The starting design was an antibody Fv of 227 residues, and modelling could not settle how it sat on its target, a DUF342 domain-containing protein from Streptosporangiales. The target sequence may represent only one domain of that protein.

Target: MSIEDEIRQVEEDLARLRAENKDMRDQIRTMGATDQIEISAMISQSDEQLELIAELERRRDRLMEKQKEEGAH

Starting design: VH: EVQLQQSGAELVRPGASVKLSCTASGFTDTIFIMHWVKQRPEQGLEWIGRIVPSADSTRYAPKFQDKATITADTSSNTAYLQLSSLTSEDTAVYYCTRAKPRESLKIEYWGQGTTLTVSS VL: DIQMTQTTSSLSASLGDRVTISCRASQDIFYNLNWYQQKPDGTVKLLIYYTIKLHSGVPSRFSGSGSGTDYSLTISNLEQEDIATYFCQQSWTYPFTFGGGTKLEIK

Structure prediction before any mutation:
């Protein structure tokens, strides 16, 4: 798999995760006075997914820097 | 059906290294988290670490930082646990597990376990 | 590291009983508590996540409760297939840690 292909895959994964995270945040926002444990669970899942998104962003940045270095030749 | 299939039992000498494998089948998610867990009768269950293959990102429990190396091959849907400088303390059953990113705090699937015996 | 303690290592009960297995964390884990069942053959399955949420396919006679540092798993109407070892596990912070297990046996 080329660096270009790897970057494209990571960007697709990021787009999917960001959409899922937005959906979770929207669900939390529309939950009225509901069970506090359920709300806490959804917030925790959303926060863990944001950490995963950050890990993928760091990989994308590393791949883009590697591509820039190879392209300079 | 969804399945995590682990490699077979290993009998190895002290000081050697071993690489255990865990192959996923029937899963449709392209993003996932794989964990490894060690079980000894007297020590219970110990979390070794995890990998997010799509991020090429690992995390280890401090106890295993210098013992274990977790890798993955996404083309074969396989995660690996390599254990180095084996001693009798490494004799255990090792489980691989899988979690979805959306439910990462939920370790949903467990492999059948691999028995490792370190014997002189 | 967060230490998880299951003070009861073995528990005997009769079929049809209601049993409760306790788990304590060394600090607040904010409901990030899972329960696993390990059968005698070594098979491990998730029962409960986020303190109270029943995993798909798990019978409703299993339930979880707790908050802060104190959590419990309750099995109502105990059945033969419930003979297993039960582990709690915190997922609040790395490294994830497990309780020592509670082995459930039939009298």
């Amino acid at each position: 798999m080329s660096i270009e292909d790897e970057i494209r895959q990571v960007e697709e994964d990021l787009a999917r995760l960001r959409a899922e995270n937005k959906d979770m945040r929207d669900q939390i926002r529309t939950m009225g006075a509901t069970d506090q444990i359920e709300i806490s669970a959804m917030i925790s899942q959303s926060d863990e997914q944001l950490e995963l998104i950050a890990e993928l962003e760091r990989r994308r940045d590393r791949l883009m820097e590697k591509q820039k270095e190879e392209g300079a030749h | 059906e969804v399945q995590l299939q682990q490699s077979g039992a290993e009998l190895v000498r002290p000081g050697a290294s071993v690489k255990l494998s865990c192959t996923a089948s029937g899963f449709t998610d392209t993003i996932f988290i794989m964990h490894w867990v060690k079980q000894r009768p007297e020590q219970g269950l110990e979390w070794i670490g995890r990998i997010v293959p799509s991020a090429d990102s690992t995390r280890y429990a401090p106890k295993f930082q210098d013992k274990a190396t977790i890798t993955a091959d996404t083309s074969s849907n396989t995660a690996y646990l390599q254990l180095s400088s084996l001693t009798s303390e490494d004799t255990a059953v090792y489980y691989c597990t899988r979690a979805k990113p959306r439910e990462s705090l939920k370790i949903e699937y467990w492999g059948q376990g691999t028995t490792l015996t370190v014997s002189s | 590291d967060i230490q998880m303690t299951q003070t009861t290592s073995s528990l005997s009960a009769s079929l049809g009983d209601r049993v409760t297995i306790s788990c304590r964390a060394s600090q607040d884990i904010f409901y990030n508590l899972n329960w696993y069942q390990q059968k005698p053959d070594g098979t491990v399955k998730l029962l409960i996540y986020y303190t109270i949420k029943l995993h798909s396919g798990v019978p409703s006679r299993f339930s979880g409760s707790g908050s802060g540092t104190d959590y419990s798993l309750t099995i109502s109407n105990l059945e033969q297939e419930d003979i297993a070892t039960y582990f709690c596990q915190q997922s609040w912070t790395y490294p994830f840690t497990f309780g020592g297990g509670t082995k459930l046996e039939i009298k």

Every structure and binding outcome here was computed rather than measured. Residues are numbered sequentially along each chain, and each variant was made from the best design so far, called the parent sequence.

The first variant carried heavy-chain D56G in CDR-H2, where the aspartate had no assignable contacts. Against the parent sequence, the swap was predicted to leave a poorer binder. The variant had no reliable placement either, so contacts could not explain the loss.

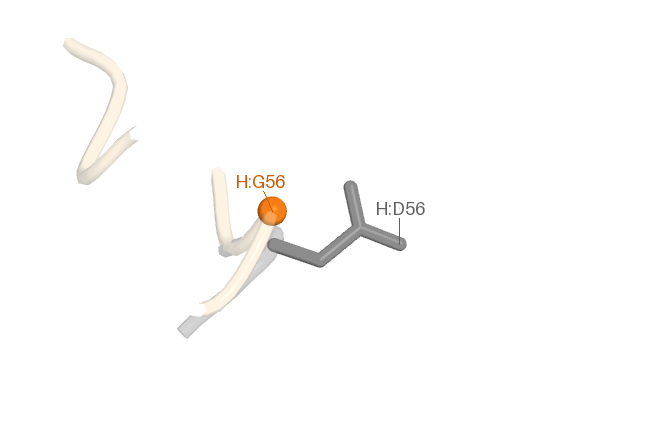
Heavy-chain D56G, with the old side chain gray and the new residue orange; target residues, blue in close-ups, are too distant to appear here. Dashes in these pictures mark polar contacts in a single prediction; a bond that most other predictions lack is treated as absent in the text.

Heavy-chain R50W exchanged a positive CDR-H2 residue, whose partners were likewise unknown, for a large aromatic one. The computed outcome was a loss of binding to the target. Again no dependable complex emerged to suggest why.

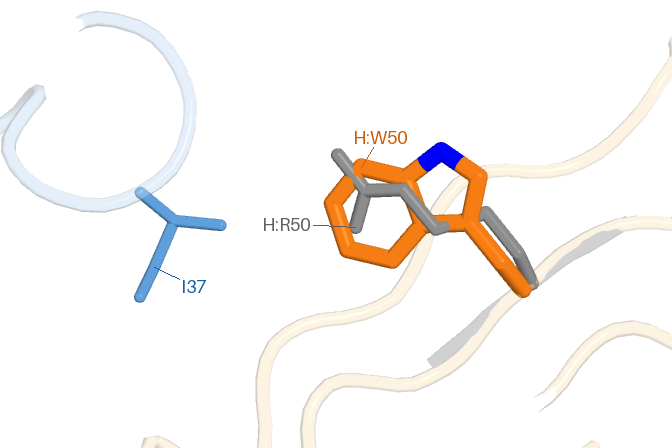
Heavy-chain R50W, shown with target Ile37.

The next variant combined heavy-chain D56A/L105Y, in CDR-H2 and CDR-H3, with light-chain Y94F in CDR-L3. None of the old residues had defined contacts. This variant was predicted to bind worse, and its position on the target stayed uncertain. The starting design remained the parent sequence.

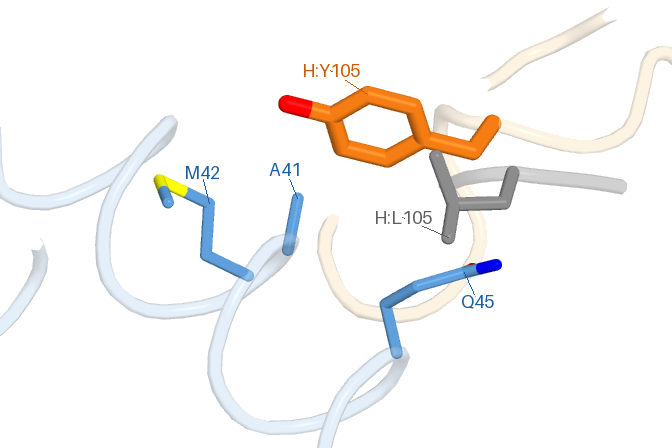
Heavy-chain L105Y, shown with target Ala41, Met42 and Gln45.

Heavy-chain I31V/S54A shortened a hydrophobic side chain in CDR-H1 and removed a hydroxyl in CDR-H2, at two positions with no established partners. The pair was predicted to make a far better binder, and it was carried forward. The antibody now took a well-defined position on the target's helices. Heavy-chain Val31 lay against target Asp13, Leu17 and Leu56, while heavy-chain Ala54 made a backbone hydrogen bond with target Arg59. Small nonpolar side chains may have let the loops sit closer to this partly hydrophobic surface, although neither swap was tested alone.

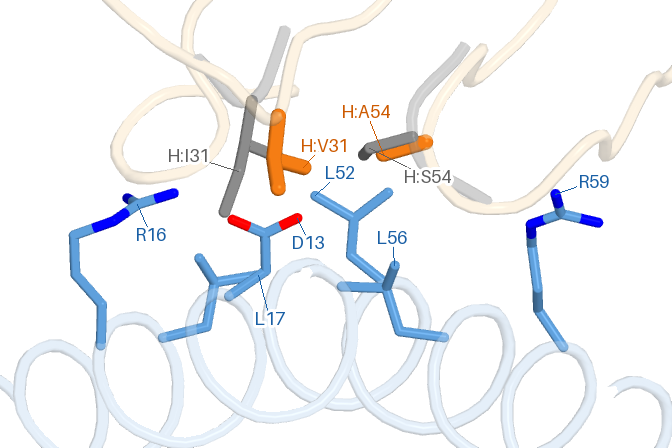
Heavy-chain I31V/S54A among target Asp13, Arg16, Leu17, Leu52, Leu56 and Arg59.

Heavy-chain S104D was then joined with light-chain Y50W/Y94S. Heavy-chain Ser104, in CDR-H3, had formed backbone and side-chain hydrogen bonds with target Gln45. Light-chain Tyr50, in CDR-L2, had touched target Ala41 and Gln45 and bonded to the latter, and light-chain Tyr94 had hydrogen-bonded to target Glu48. The modelled outcome was a large loss of binding, and the antibody could no longer be placed reliably. Altering three hydrogen-bonding side chains at once may have been responsible.

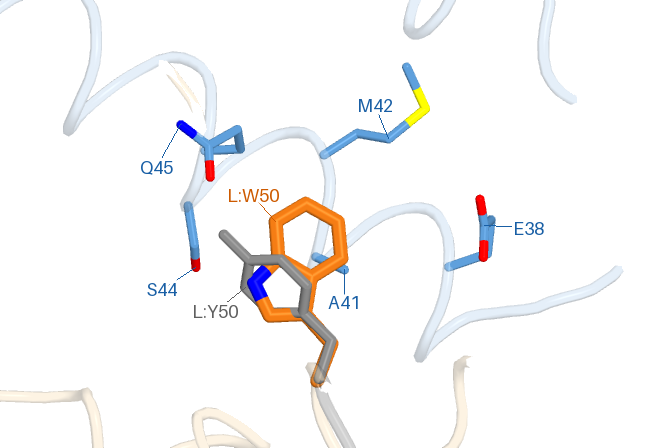
Light-chain Y50W beside target Glu38, Ala41, Met42, Ser44 and Gln45.

Another variant paired heavy-chain A99S/S104L, both in CDR-H3, with light-chain N32P in CDR-L1. Heavy-chain Ala99 had made no consistent contact, heavy-chain Ser104 had held its bonds to target Gln45, and light-chain Asn32 had only grazed target Ser44. The variant was predicted to bind far better and became the parent sequence.

Heavy-chain Leu104 kept the backbone bond and nestled against target Gln45, Glu48, Gln49 and Leu52, whereas the other two new residues made no lasting contact. Heavy-chain Leu105 shifted from target Glu48 to Ala41 and Gln45, light-chain Tyr50 gained target Ile37, and light-chain Tyr31 lost target Ser40. A leucine can cover both another leucine and the methylene groups of glutamine and glutamate, which offered a plausible reason for the gain. Changes in loop shape from the other swaps could also have contributed.

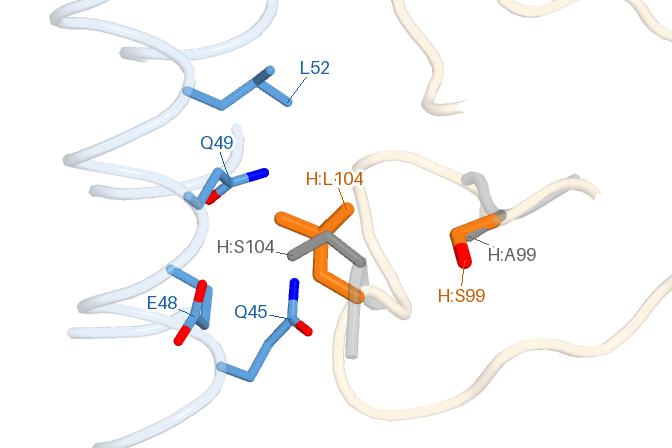
Heavy-chain A99S/S104L with target Gln45, Glu48, Gln49 and Leu52.

Heavy-chain T30A/R50H/A55L altered CDR-H1 and CDR-H2. In those loops, Thr30 had hydrogen-bonded to target Asp13, and Arg50 had formed a salt bridge with target Glu55. Ala55 had rested on target Glu55 and Leu56, with a backbone bond to target Arg62. Against the parent sequence, these swaps were expected to leave a much poorer binder. No trustworthy complex remained, perhaps because two polar links were disrupted while bulk was added at a close contact.

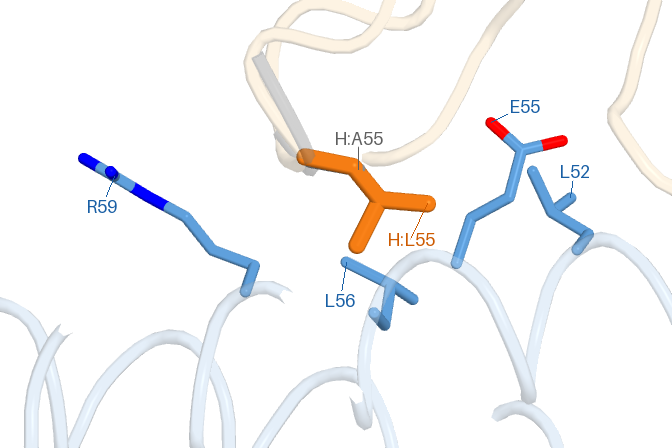
Heavy-chain A55L near target Leu52, Glu55, Leu56 and Arg59.

Next came heavy-chain D56P/E103R/L104F. On that chain, Asp56 had lightly brushed target Arg59 and Arg62, Glu103 had just reached target Gln45, and Leu104 had covered the patch from target Gln45 to Leu52. The predicted outcome was a large loss of binding, with no clear placement. A constrained backbone, a reversed charge or an oversized ring could each have disturbed the fit.

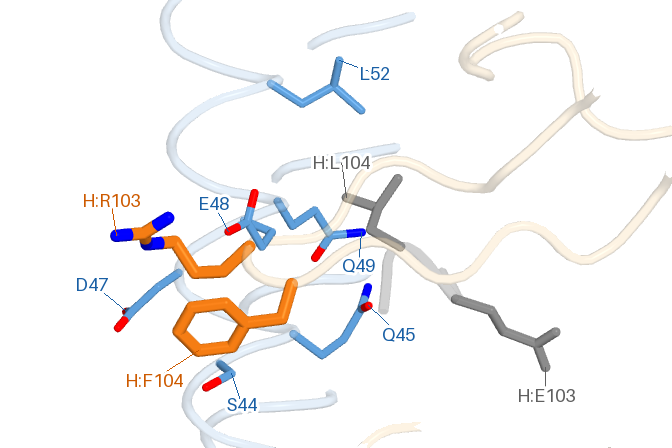
Heavy-chain E103R/L104F with target Ser44, Gln45, Asp47, Glu48, Gln49 and Leu52.

The single swap heavy-chain P101A replaced a CDR-H3 proline that had made a backbone hydrogen bond with target Gln45. This variant was computed to bind better and was adopted as the parent sequence. Heavy-chain Ala101 retained that bond and added another with target Gln49. Unlike proline, alanine has a backbone NH and no ring restricting its rotation, and either difference may have allowed the extra bond.

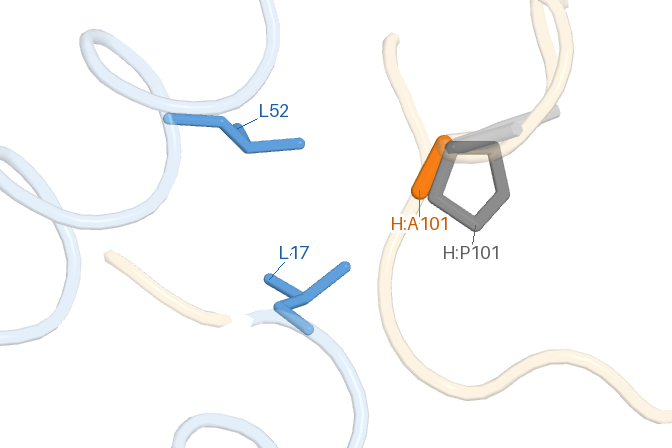
Heavy-chain P101A beside target Leu17 and Leu52.

Heavy-chain A101L then enlarged the same residue, whose backbone had linked to target Gln45 and Gln49. Against the parent sequence, it was predicted to give a far poorer binder. The leucine reached target Leu17 and kept the Gln45 bond, but the Gln49 bond disappeared. New hydrogen bonds from heavy-chain Leu105 to target Gln45 and from light-chain Tyr50 to target Ser44 did not compensate. The larger side chain probably displaced the loop, at a cost that outweighed the added packing.

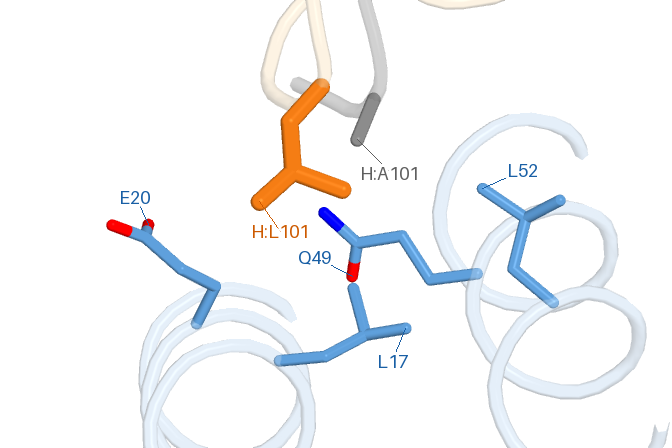
Heavy-chain A101L among target Leu17, Glu20, Gln49 and Leu52.

Light-chain Y31H/Y50Q replaced two tyrosines. Tyr31 of CDR-L1 had touched target Ile37, while Tyr50 of CDR-L2 had spread across target Ile37, Ser40, Ala41 and Ser44, hydrogen-bonding to both the backbone and side chain of Ser40. The computed outcome was a loss of binding. The histidine still touched target Ile37, but the glutamine met only target Ala41. Contacts rearranged elsewhere: light-chain Phe30 and Tyr94 gained bonds to target Ser40 and Glu48, respectively, and heavy-chain Ala101 lost its bond to target Gln45. Loss of the broad ring at light-chain position 50 seemed the likelier cause, though the swaps were not separated.

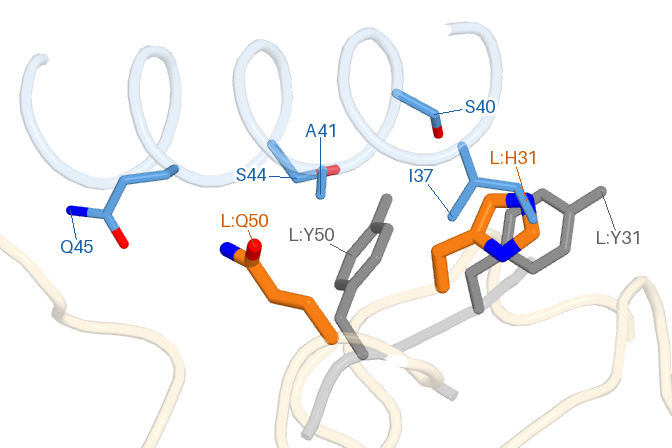
Light-chain Y31H/Y50Q with target Ile37, Ser40, Ala41, Ser44 and Gln45.

Heavy-chain R50M/L105I changed the arginine that had paired with target Glu55 and the leucine that had lain on target Ala41, Ser44 and Gln45. The variant was predicted to bind far worse and had no dependable position on the target. Methionine cannot form a salt bridge, and isoleucine branches closer to the backbone than leucine, so either swap could have mattered.

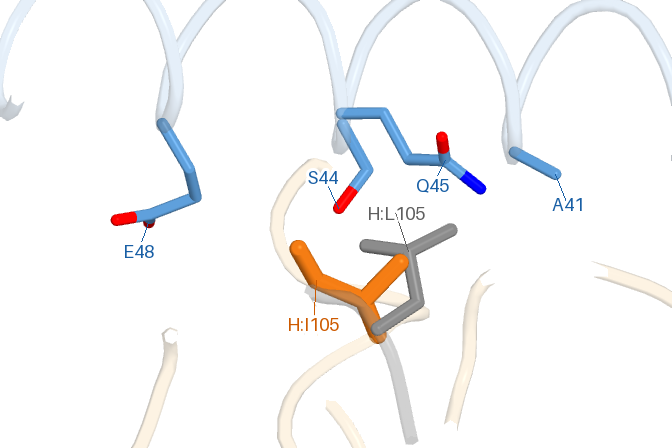
Heavy-chain L105I near target Ala41, Ser44, Gln45 and Glu48.

Heavy-chain T30F was combined with light-chain Y50Q. In the parent sequence, the threonine had hydrogen-bonded to target Asp13 and Arg16, and the tyrosine had covered the surface around target Ser40. Together the swaps were expected to leave a much poorer binder, and the placement became uncertain. Y50Q had allowed a defined complex when paired with Y31H, which suggested that replacing the small polar threonine with phenylalanine added to the damage.

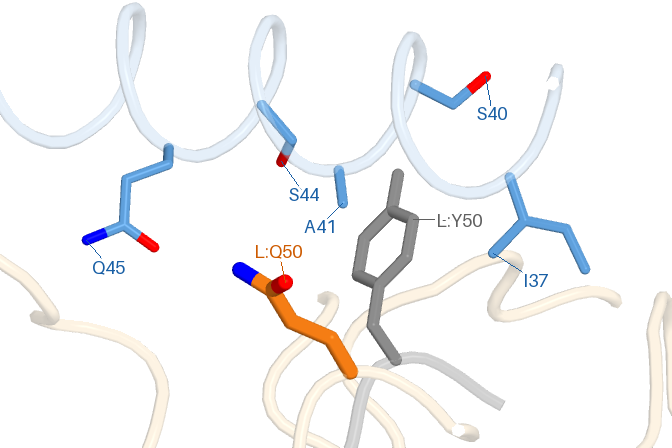
Light-chain Y50Q beside target Ile37, Ser40, Ala41, Ser44 and Gln45.

Light-chain Y50R changed only that tyrosine, with its packing from target Ile37 to Ser44 and its bonds to Ser40. The modelled outcome was a large loss of binding. The arginine formed a salt bridge with target Glu38 and touched Ala41, but it lost the tyrosine's other contacts, and heavy-chain Ala101 again lost its bond to target Gln45. A charge pair on a flexible side chain apparently could not replace a flat ring with a well-placed hydroxyl.

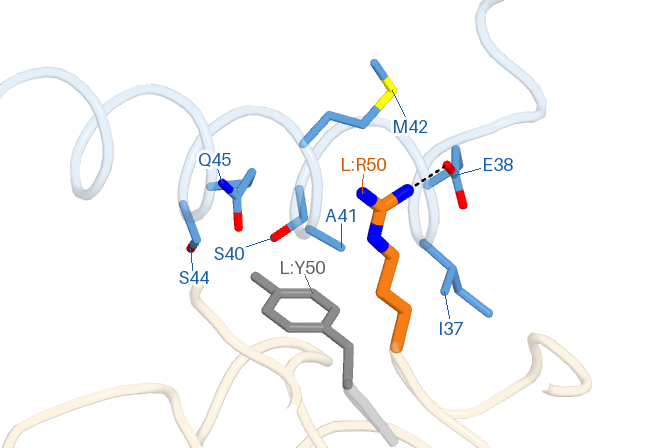
Light-chain Y50R among target Ile37, Glu38, Ser40, Ala41, Met42, Ser44 and Gln45.

Heavy-chain A54Q/A101G/L105P altered CDR-H2 and CDR-H3. There, Ala54 had skimmed target Val10, Asp13, Leu56 and Arg59, Ala101 had bonded to target Gln45 and Gln49, and Leu105 had covered target Ala41, Ser44 and Gln45. The variant was predicted to bind far worse, and no reliable contacts could be assigned. Glycine and proline may have reshaped CDR-H3, or glutamine may have crowded the interface.

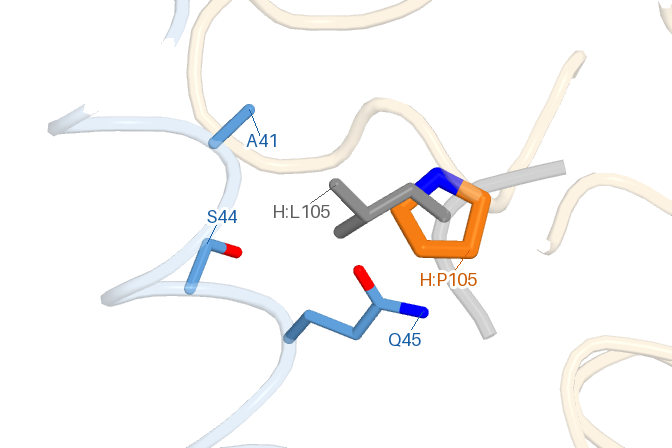
Heavy-chain L105P with target Ala41, Ser44 and Gln45.

The best design overall therefore carried heavy-chain I31V/S54A/A99S/P101A/S104L and light-chain N32P. It was predicted to bind far better than the starting design, through a confidently modelled interface.

Final design: VH: EVQLQQSGAELVRPGASVKLSCTASGFTDTVFIMHWVKQRPEQGLEWIGRIVPAADSTRYAPKFQDKATITADTSSNTAYLQLSSLTSEDTAVYYCTRSKARELLKIEYWGQGTTLTVSS VL: DIQMTQTTSSLSASLGDRVTISCRASQDIFYPLNWYQQKPDGTVKLLIYYTIKLHSGVPSRFSGSGSGTDYSLTISNLEQEDIATYFCQQSWTYPFTFGGGTKLEIK

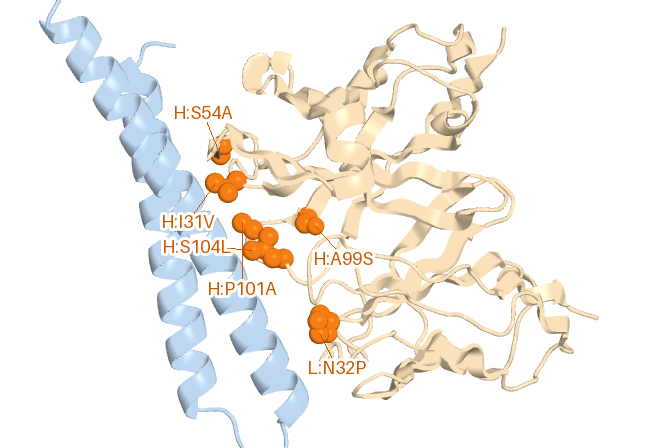
The whole final complex, with the target pale blue, the binder pale orange and the side chains that differ from the start as orange spheres.

The predictions favored a binder that laid compact nonpolar side chains on the target's helices and surrounded them with polar links. On the heavy chain, this meant valine at position 31 against target Leu17, Leu52 and Leu56, and leucines at 104 and 105 along the face from target Ala41 to Leu52. Alanine was preferred to proline or leucine at heavy-chain 101, where backbone bonds reached target Gln45 and Gln49. On the light chain, tyrosine at 50 supplied both a broad ring and hydrogen bonds to target Ser40. The favored design also paired heavy-chain Thr30 with target Asp13 and Arg16, and set heavy-chain Arg50, heavy-chain Arg102 and light-chain Lys53 against target Glu55, Glu20 and Glu38, respectively.

The clearest things to avoid were leucine's bulk at heavy-chain 101 and a flexible charged replacement for light-chain Tyr50. With less certainty, because the swaps came in groups, the predictions also disfavored removing heavy-chain Thr30 or Arg50, enlarging heavy-chain Ala54 or Ala55, and changing the shape of the two CDR-H3 leucines.